The target is a bacterial PhnA protein N-terminal proteobacterial domain-containing protein.

Target sequence, possibly a single domain: MAKGREKHQARLDAIGLLGKDLARRADKKCELCEGKGDLRPYDTAPDEEPSLDTIALFCADCRARLDGRDDPPETLRFLEIAIWNEHPPVQSSARTLIRRVDAPWARAALDML

Starting nanobody binder, numbered sequentially along the chain: QVQLVESGGGSVQAGGSLRLSCAASGSISRINVMGWYRQAPGKQRELVAAINSGGSTKYADFVKGRFTISRDNAKNTVYLQMNSLKPEDTAVYYCKAVIRLRDNRRRIRSYWGQGTQVTVSS

Co-folded model of the target and the binder:
């Protein structure tokens, strides 16, 4: 209990130390959709050391999408670009999301990978 | 930044052929995908064919072997050879490319051409 809480807080502190570099990489925008609402670090690989290769800056909508919110496919066309992002946490998140999209454009985009 | 210029559209009778070209120019580090879409009046824009950087291709079902996409990497150009054209192929054809820019952020962006009219008469 106490040891688990200390470990969790140390991880949050490590993520917090990335904040300036993360915001600079992201140009202060969501790294998936380039939206600006409620940007927060998102931990894509909780079993790995936090770094710019595991942490991305996502808006509230994209965090909700990753957490399972089912949005209309036409609102997700930004994924056609995001699946090519060179930063691993963004690329993997975009590819996770687009595989859930039931639309011809999403299937076509996946075929081109 | 990046400009796509289409050419090769025009009018042809059914059964005829046309060859479309799309040349990309500008601050390009890598072209991840290039392809062709079409839009007929009153319809949504739809994929026709695409080719990725490794040469893998995708064709819409309606193509049925009549069209061939190819690329010339040295010229950053993609081609669409359209054979056995039908009146149903009448549309504006658009080139699309997904490109990694040659800039400090190495951003990925998509670009569209202005479109070229293809008209197939009965």
């Amino acid at each position: 209990m106490a040891k688990g809480r200390e470990k969790h807080q140390a991880r949050l502190d490590a993520i917090g130390l990335l904040g300036k570099d993360l915001a600079r990489r992201a140009d202060k925008k969501c790294e998936l959709c380039e939206g600006k609402g409620d940007l927060r670090p998102y931990d894509t690989a909780p079993d790995e050391e936090p770094s710019l290769d595991t942490i991305a800056l996502f808006c509230a909508d994209c965090r909700a999408r990753l957490d399972g919110r089912d949005d209309p496919p036409e609102t997700l066309r930004f994924l056609e670009i995001a699946i090519w992002n060179e930063h691993p946490p963004v690329q993997s998140s975009a590819r996770t999301l687009i595989r859930r999209v039931d639309a011809p454009w999403a299937r076509a985009a996946l075929d081109m990978l | 930044q990046v400009q796509l210029v289409e050419s090769g559209g025009g009018s042809v009778q059914a059964g005829g052929s046309l060859r479309l070209s799309c040349a990309a120019s500008g601050s390009i580090s890598r072209i991840n995908v290039m392809g062709w879409y079409r839009q007929a009046p009153g319809k949504q824009r739809e994929l026709v064919a695409a080719i990725n950087s490794g040469g893998s291709t995708k064709y819409a079902d309606f193509v049925k072997g009549r069209f061939t996409i190819s690329r010339d990497n040295a010229k950053n150009t993609v081609y669409l050879q359209m054979n056995s054209l039908k009146p149903e192929d009448t549309a504006v054809y658009y080139c699309k490319a997904v490109i990694r820019l040659r800039d400090n952020r190495r951003r990925i962006r998509s670009y569209w051409g202005q479109g070229t009219q293809v008209t197939v008469s009965s």

All structures and binding changes here come from a computational model, and none is measured.

Trial 1. Would the N32M/R105K variant hurt the binder's grip on the target?

Result: Yes, it is predicted to weaken binding, and both edits are dropped. In the starting binder, CDR1's N32 rests against target W84, while CDR3's R105 forms a salt bridge with target D27 and a hydrogen bond to the backbone of target R24. The variant cannot be placed reliably, and neither edit can be blamed alone.

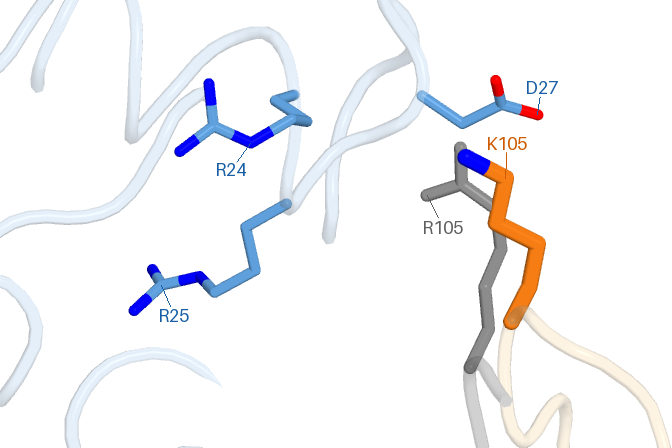
R105K near target R24, R25 and D27, with the old side chain gray, the new one orange and target residues blue. Throughout, dashed lines are the polar contacts of just the one model drawn; the discussion ignores those that don't recur across predictions.

Trial 2. How is binding affected by S110N?

Result: Very negatively, the model predicts. Binder S110, in CDR3, sits against target I81. Asparagine is larger and may not fit beside this hydrophobic side chain, though there is no dependable pose to check.

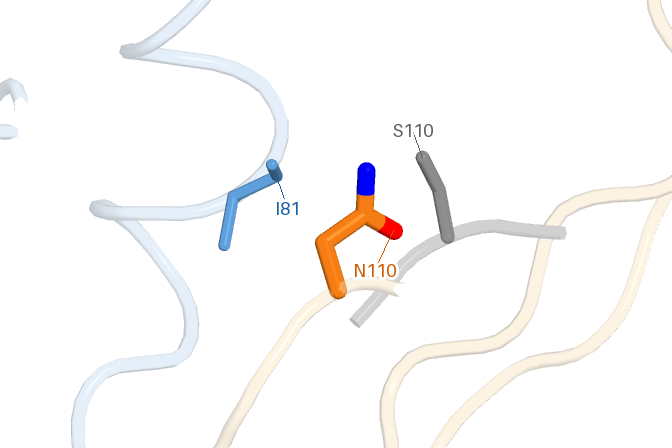
S110N beside target I81.

Trial 3. Is binding to the target worse or better with V33F/S110R?

Result: Far worse, by prediction. Binder V33, in CDR1, nestles against target W84 and M112, and binder S110 meets target I81. Both replacements add bulk, so either could crowd this surface, and no convincing complex emerges. The starting binder remains the best design so far.

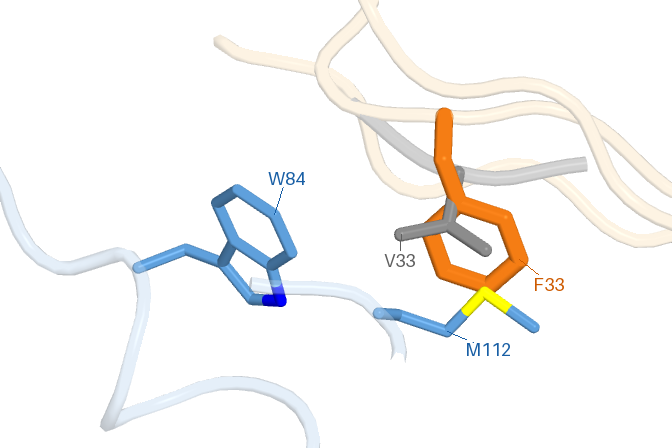
V33F with target W84 and M112.

Trial 4. Does R105L/R106G strengthen binding to the target?

Result: Yes, it strengthens predicted binding. These CDR3 arginines form salt bridges, R105 with target D27 and R106 with target E86, whereas neither replacement keeps a lasting contact. Losing contacts does not explain the gain, though glycine might let the loop settle more easily. The edits are carried forward together in the best design so far.

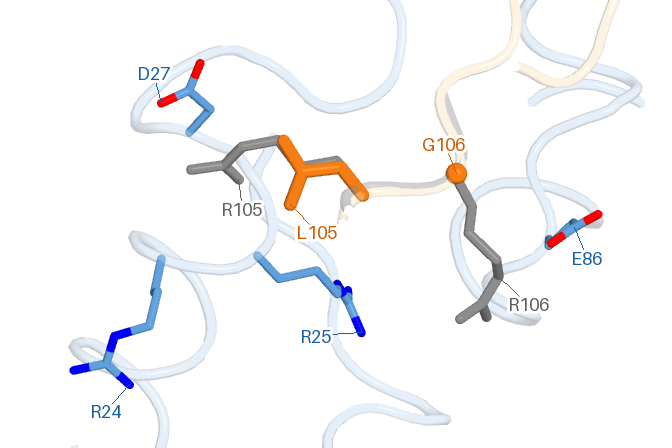
R105L/R106G with target R24, R25, D27 and E86.

Trial 5. Would the I108A variant hurt the binder's grip on the target?

Result: Yes, it is expected to weaken binding greatly. Binder I108, in CDR3, lies against target I81 and W84. Alanine is probably too short to cover this hydrophobic patch, and the variant finds no reliable binding position.

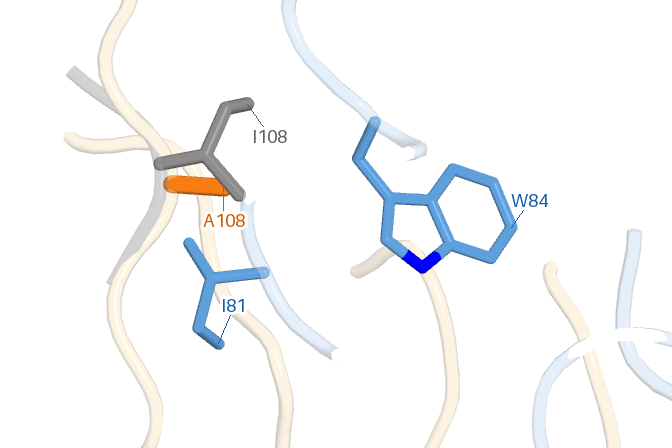
I108A laid onto the earlier design's pose, with target I81 and W84.

Trial 6. How is binding affected by N52L/K58D?

Result: Predicted binding falls sharply. In the binder's CDR2, N52 hydrogen-bonds to the backbone of target M112, while K58 touches target A108 and forms a salt bridge with target D111. Leucine's side chain cannot make that hydrogen bond, and aspartate reverses the charge. Either could explain why the model cannot settle on a complex.

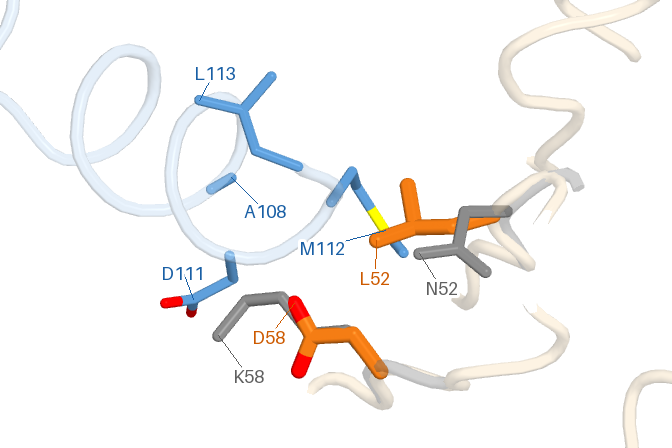
N52L/K58D laid onto the earlier design's pose, with target A108, D111, M112 and L113.

Trial 7. Is binding to the target worse or better with K58N?

Result: Much worse in the model, with no trustworthy pose. Asparagine is shorter than lysine and neutral, so it cannot keep the salt bridge to target D111. This suggests that losing the positive charge is costly even without reversing it.

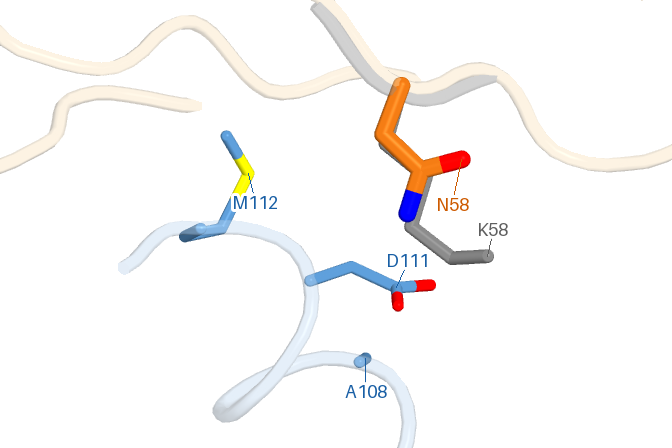
K58N laid onto the earlier design's pose, with target A108, D111 and M112.

Trial 8. Does R100W strengthen binding to the target?

Result: No, computed binding gets far weaker. Binder R100, in CDR3, leans on target E86 and pairs with its negative charge. Tryptophan offers a rigid, uncharged ring, and the variant's placement is uncertain. The salt bridge may matter especially now that binder R106 is gone.

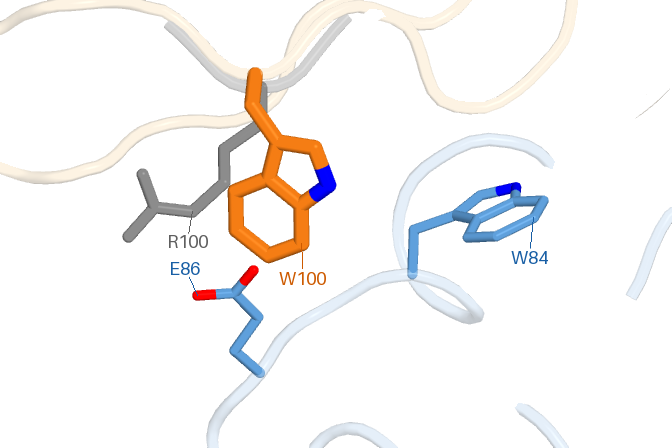
R100W laid onto the earlier design's pose, with target W84 and E86.

Trial 9. Would the R107I variant hurt the binder's grip on the target?

Result: Yes, the prediction is much weaker binding. Binder R107, in CDR3, has no consistent partner on the target, and the variant yields no credible pose, so the contacts do not explain the loss. Loop shape or overall charge may be involved.

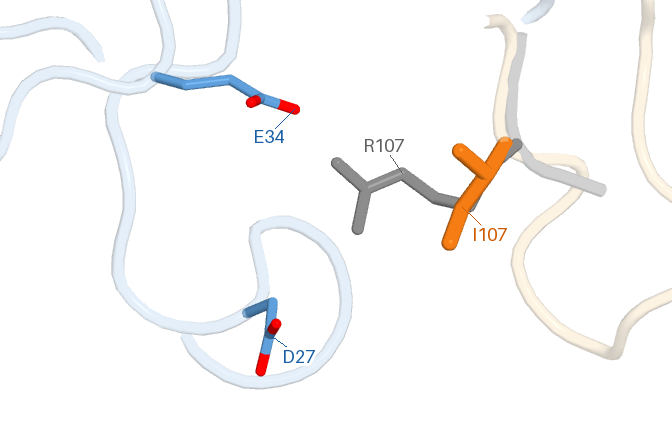
R107I laid onto the earlier design's pose, with target D27 and E34.

Trial 10. How is binding affected by I51N/V98Y?

Result: Very negatively, as modelled. Binder I51, in CDR2, only grazes target M112, while binder V98, in CDR3, presses against target I81 and W84. The variant has no clear bound arrangement. Tyrosine may be too large, or asparagine may unsettle the binder's own packing; this trial cannot separate them.

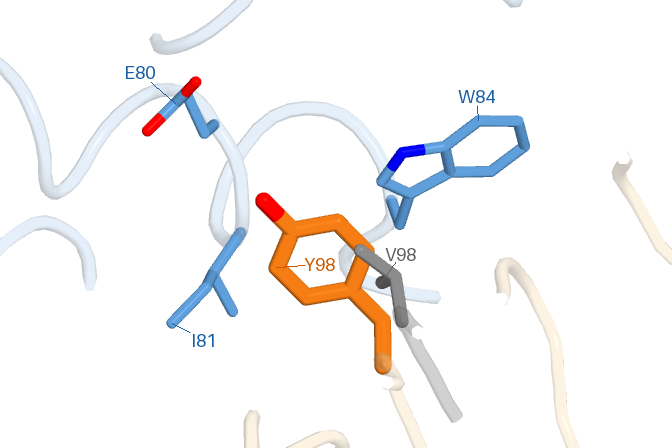
V98Y with target E80, I81 and W84.

Trial 11. Is binding to the target worse or better with K58E?

Result: Far worse, the model predicts. Binder E58 still touches target D111, but neighbouring negative charges replace the salt bridge. Repulsion probably adds to the loss of lysine's attraction.

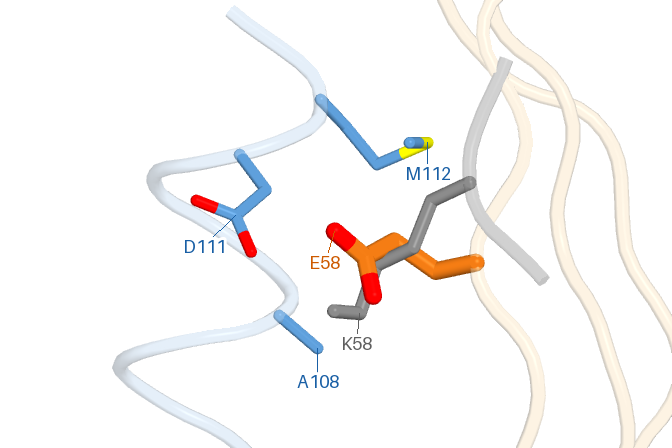
K58E with target A108, D111 and M112.

Trial 12. Does N32I strengthen binding to the target?

Result: No, predicted binding gets much weaker. Binder N32 contacts target W84, and although isoleucine might seem a natural partner for an aromatic ring, the variant cannot be positioned with confidence. Its shape or lack of polarity may suit this spot poorly.

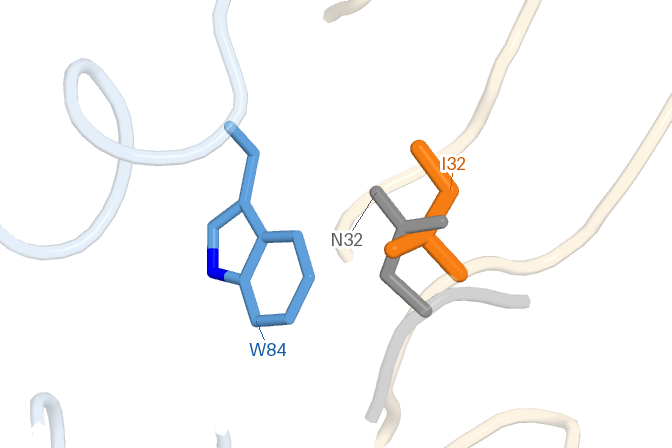
N32I beside target W84.

Trial 13. Would the K58Y variant hurt the binder's grip on the target?

Result: Yes, a large loss is predicted. Binder Y58 rests on target M112, giving up lysine's contacts with target A108 and D111, and binder N52 loses its packing against that methionine. The new contact apparently cannot replace the salt bridge, which every substitution tried here removes.

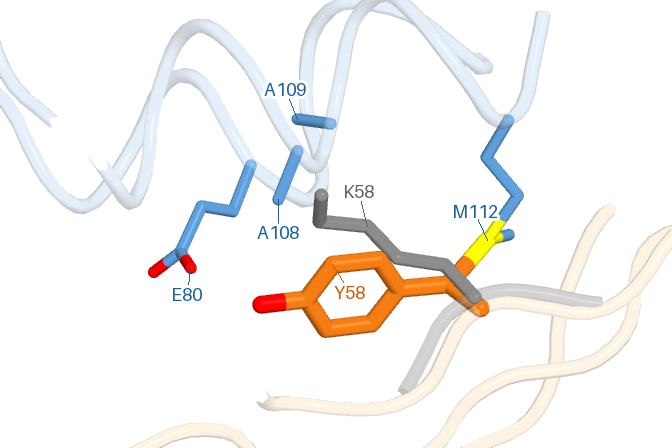
K58Y, with the old binder laid onto the new pose, near target E80, A108, A109 and M112.

Trial 14. How is binding affected by N32L?

Result: Computed binding drops steeply, and no reliable pose remains. Leucine lacks isoleucine's branch next to the backbone, so that branch alone is unlikely to be the trouble beside target W84.

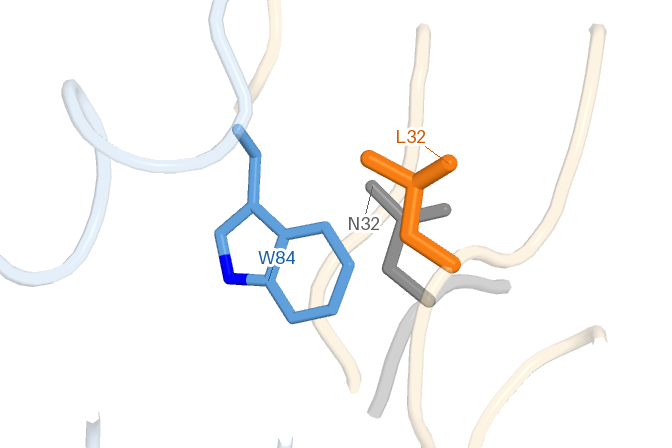
N32L beside target W84.

Trial 15. Is binding to the target worse or better with N32Q?

Result: Much worse by prediction, again with an uncertain pose. Glutamine keeps the amide but adds a carbon, so polarity alone seems insufficient. Together with N32I and N32L, this suggests that asparagine's particular length and chemistry suit the space by target W84, or support CDR1's shape.

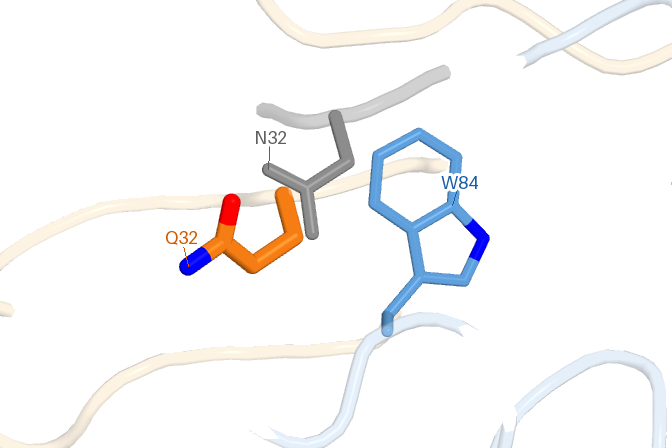
N32Q beside target W84.

Trial 16. Does V98I strengthen binding to the target?

Result: Yes, modelled binding strengthens. Binder I98 meets target I81 and W84 just as valine does, and its extra carbon plausibly fills the hydrophobic space more snugly. V98I joins R105L/R106G in the best design so far.

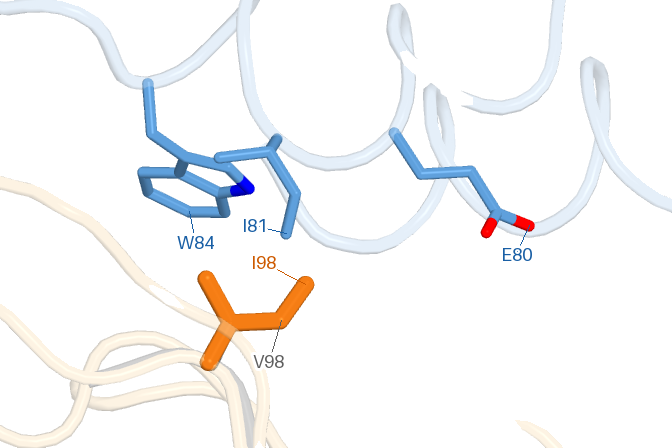
V98I with target E80, I81 and W84.

Trial 17. Would the N52I/T57V variant hurt the binder's grip on the target?

Result: Yes, it is predicted to weaken binding greatly. In the binder's CDR2, N52 hydrogen-bonds to the backbone of target M112, which T57 just brushes. The variant sits differently, with its I52 against target W84 and its V57 making no stable contact. Losing the hydrogen bond may release the original pose, but neither edit is tested alone.

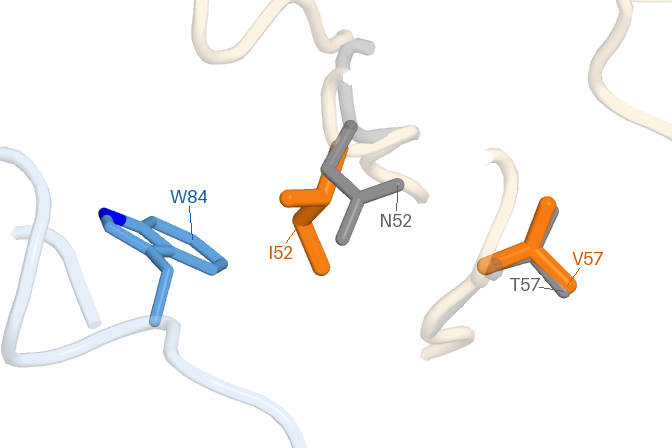
N52I/T57V, with the old binder laid onto the new pose, near target W84.

The best design overall is V98I/R105L/R106G, from trial 16. It is predicted to bind far better than the starting binder, with moderate confidence in its interface.

Final sequence: QVQLVESGGGSVQAGGSLRLSCAASGSISRINVMGWYRQAPGKQRELVAAINSGGSTKYADFVKGRFTISRDNAKNTVYLQMNSLKPEDTAVYYCKAIIRLRDNLGRIRSYWGQGTQVTVSS

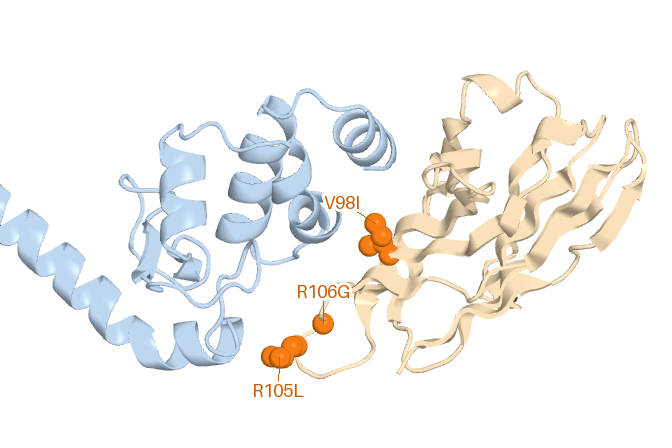
The whole final complex, with the target pale blue, the binder pale orange and the side chains that differ from the start as orange spheres.

The predictions favor a binder that covers target I81, W84 and M112 with closely fitting hydrophobic side chains: isoleucine at binder positions 98 and 108, alongside V33 and A50. They also favor keeping the binder's small polar residues, with N32 against target W84, N52 hydrogen-bonded to the backbone of target M112, and serine at position 110.

Around this patch, they favor positive charges facing the target's acidic residues. The best supported pairs are binder K58 with target D111 and binder R100 with target E86. Binder R30, K96 and R109 also pair with target E86, E80 and E34, respectively, though no trial tests them. Not every salt bridge is needed, since binder R105 and R106 are better replaced together by leucine and glycine.

The predictions argue against removing the binder's charge at 58 or 100, shrinking I108, replacing N32, enlarging S110, or assuming that a residue without steady contacts, such as R107, is free to change.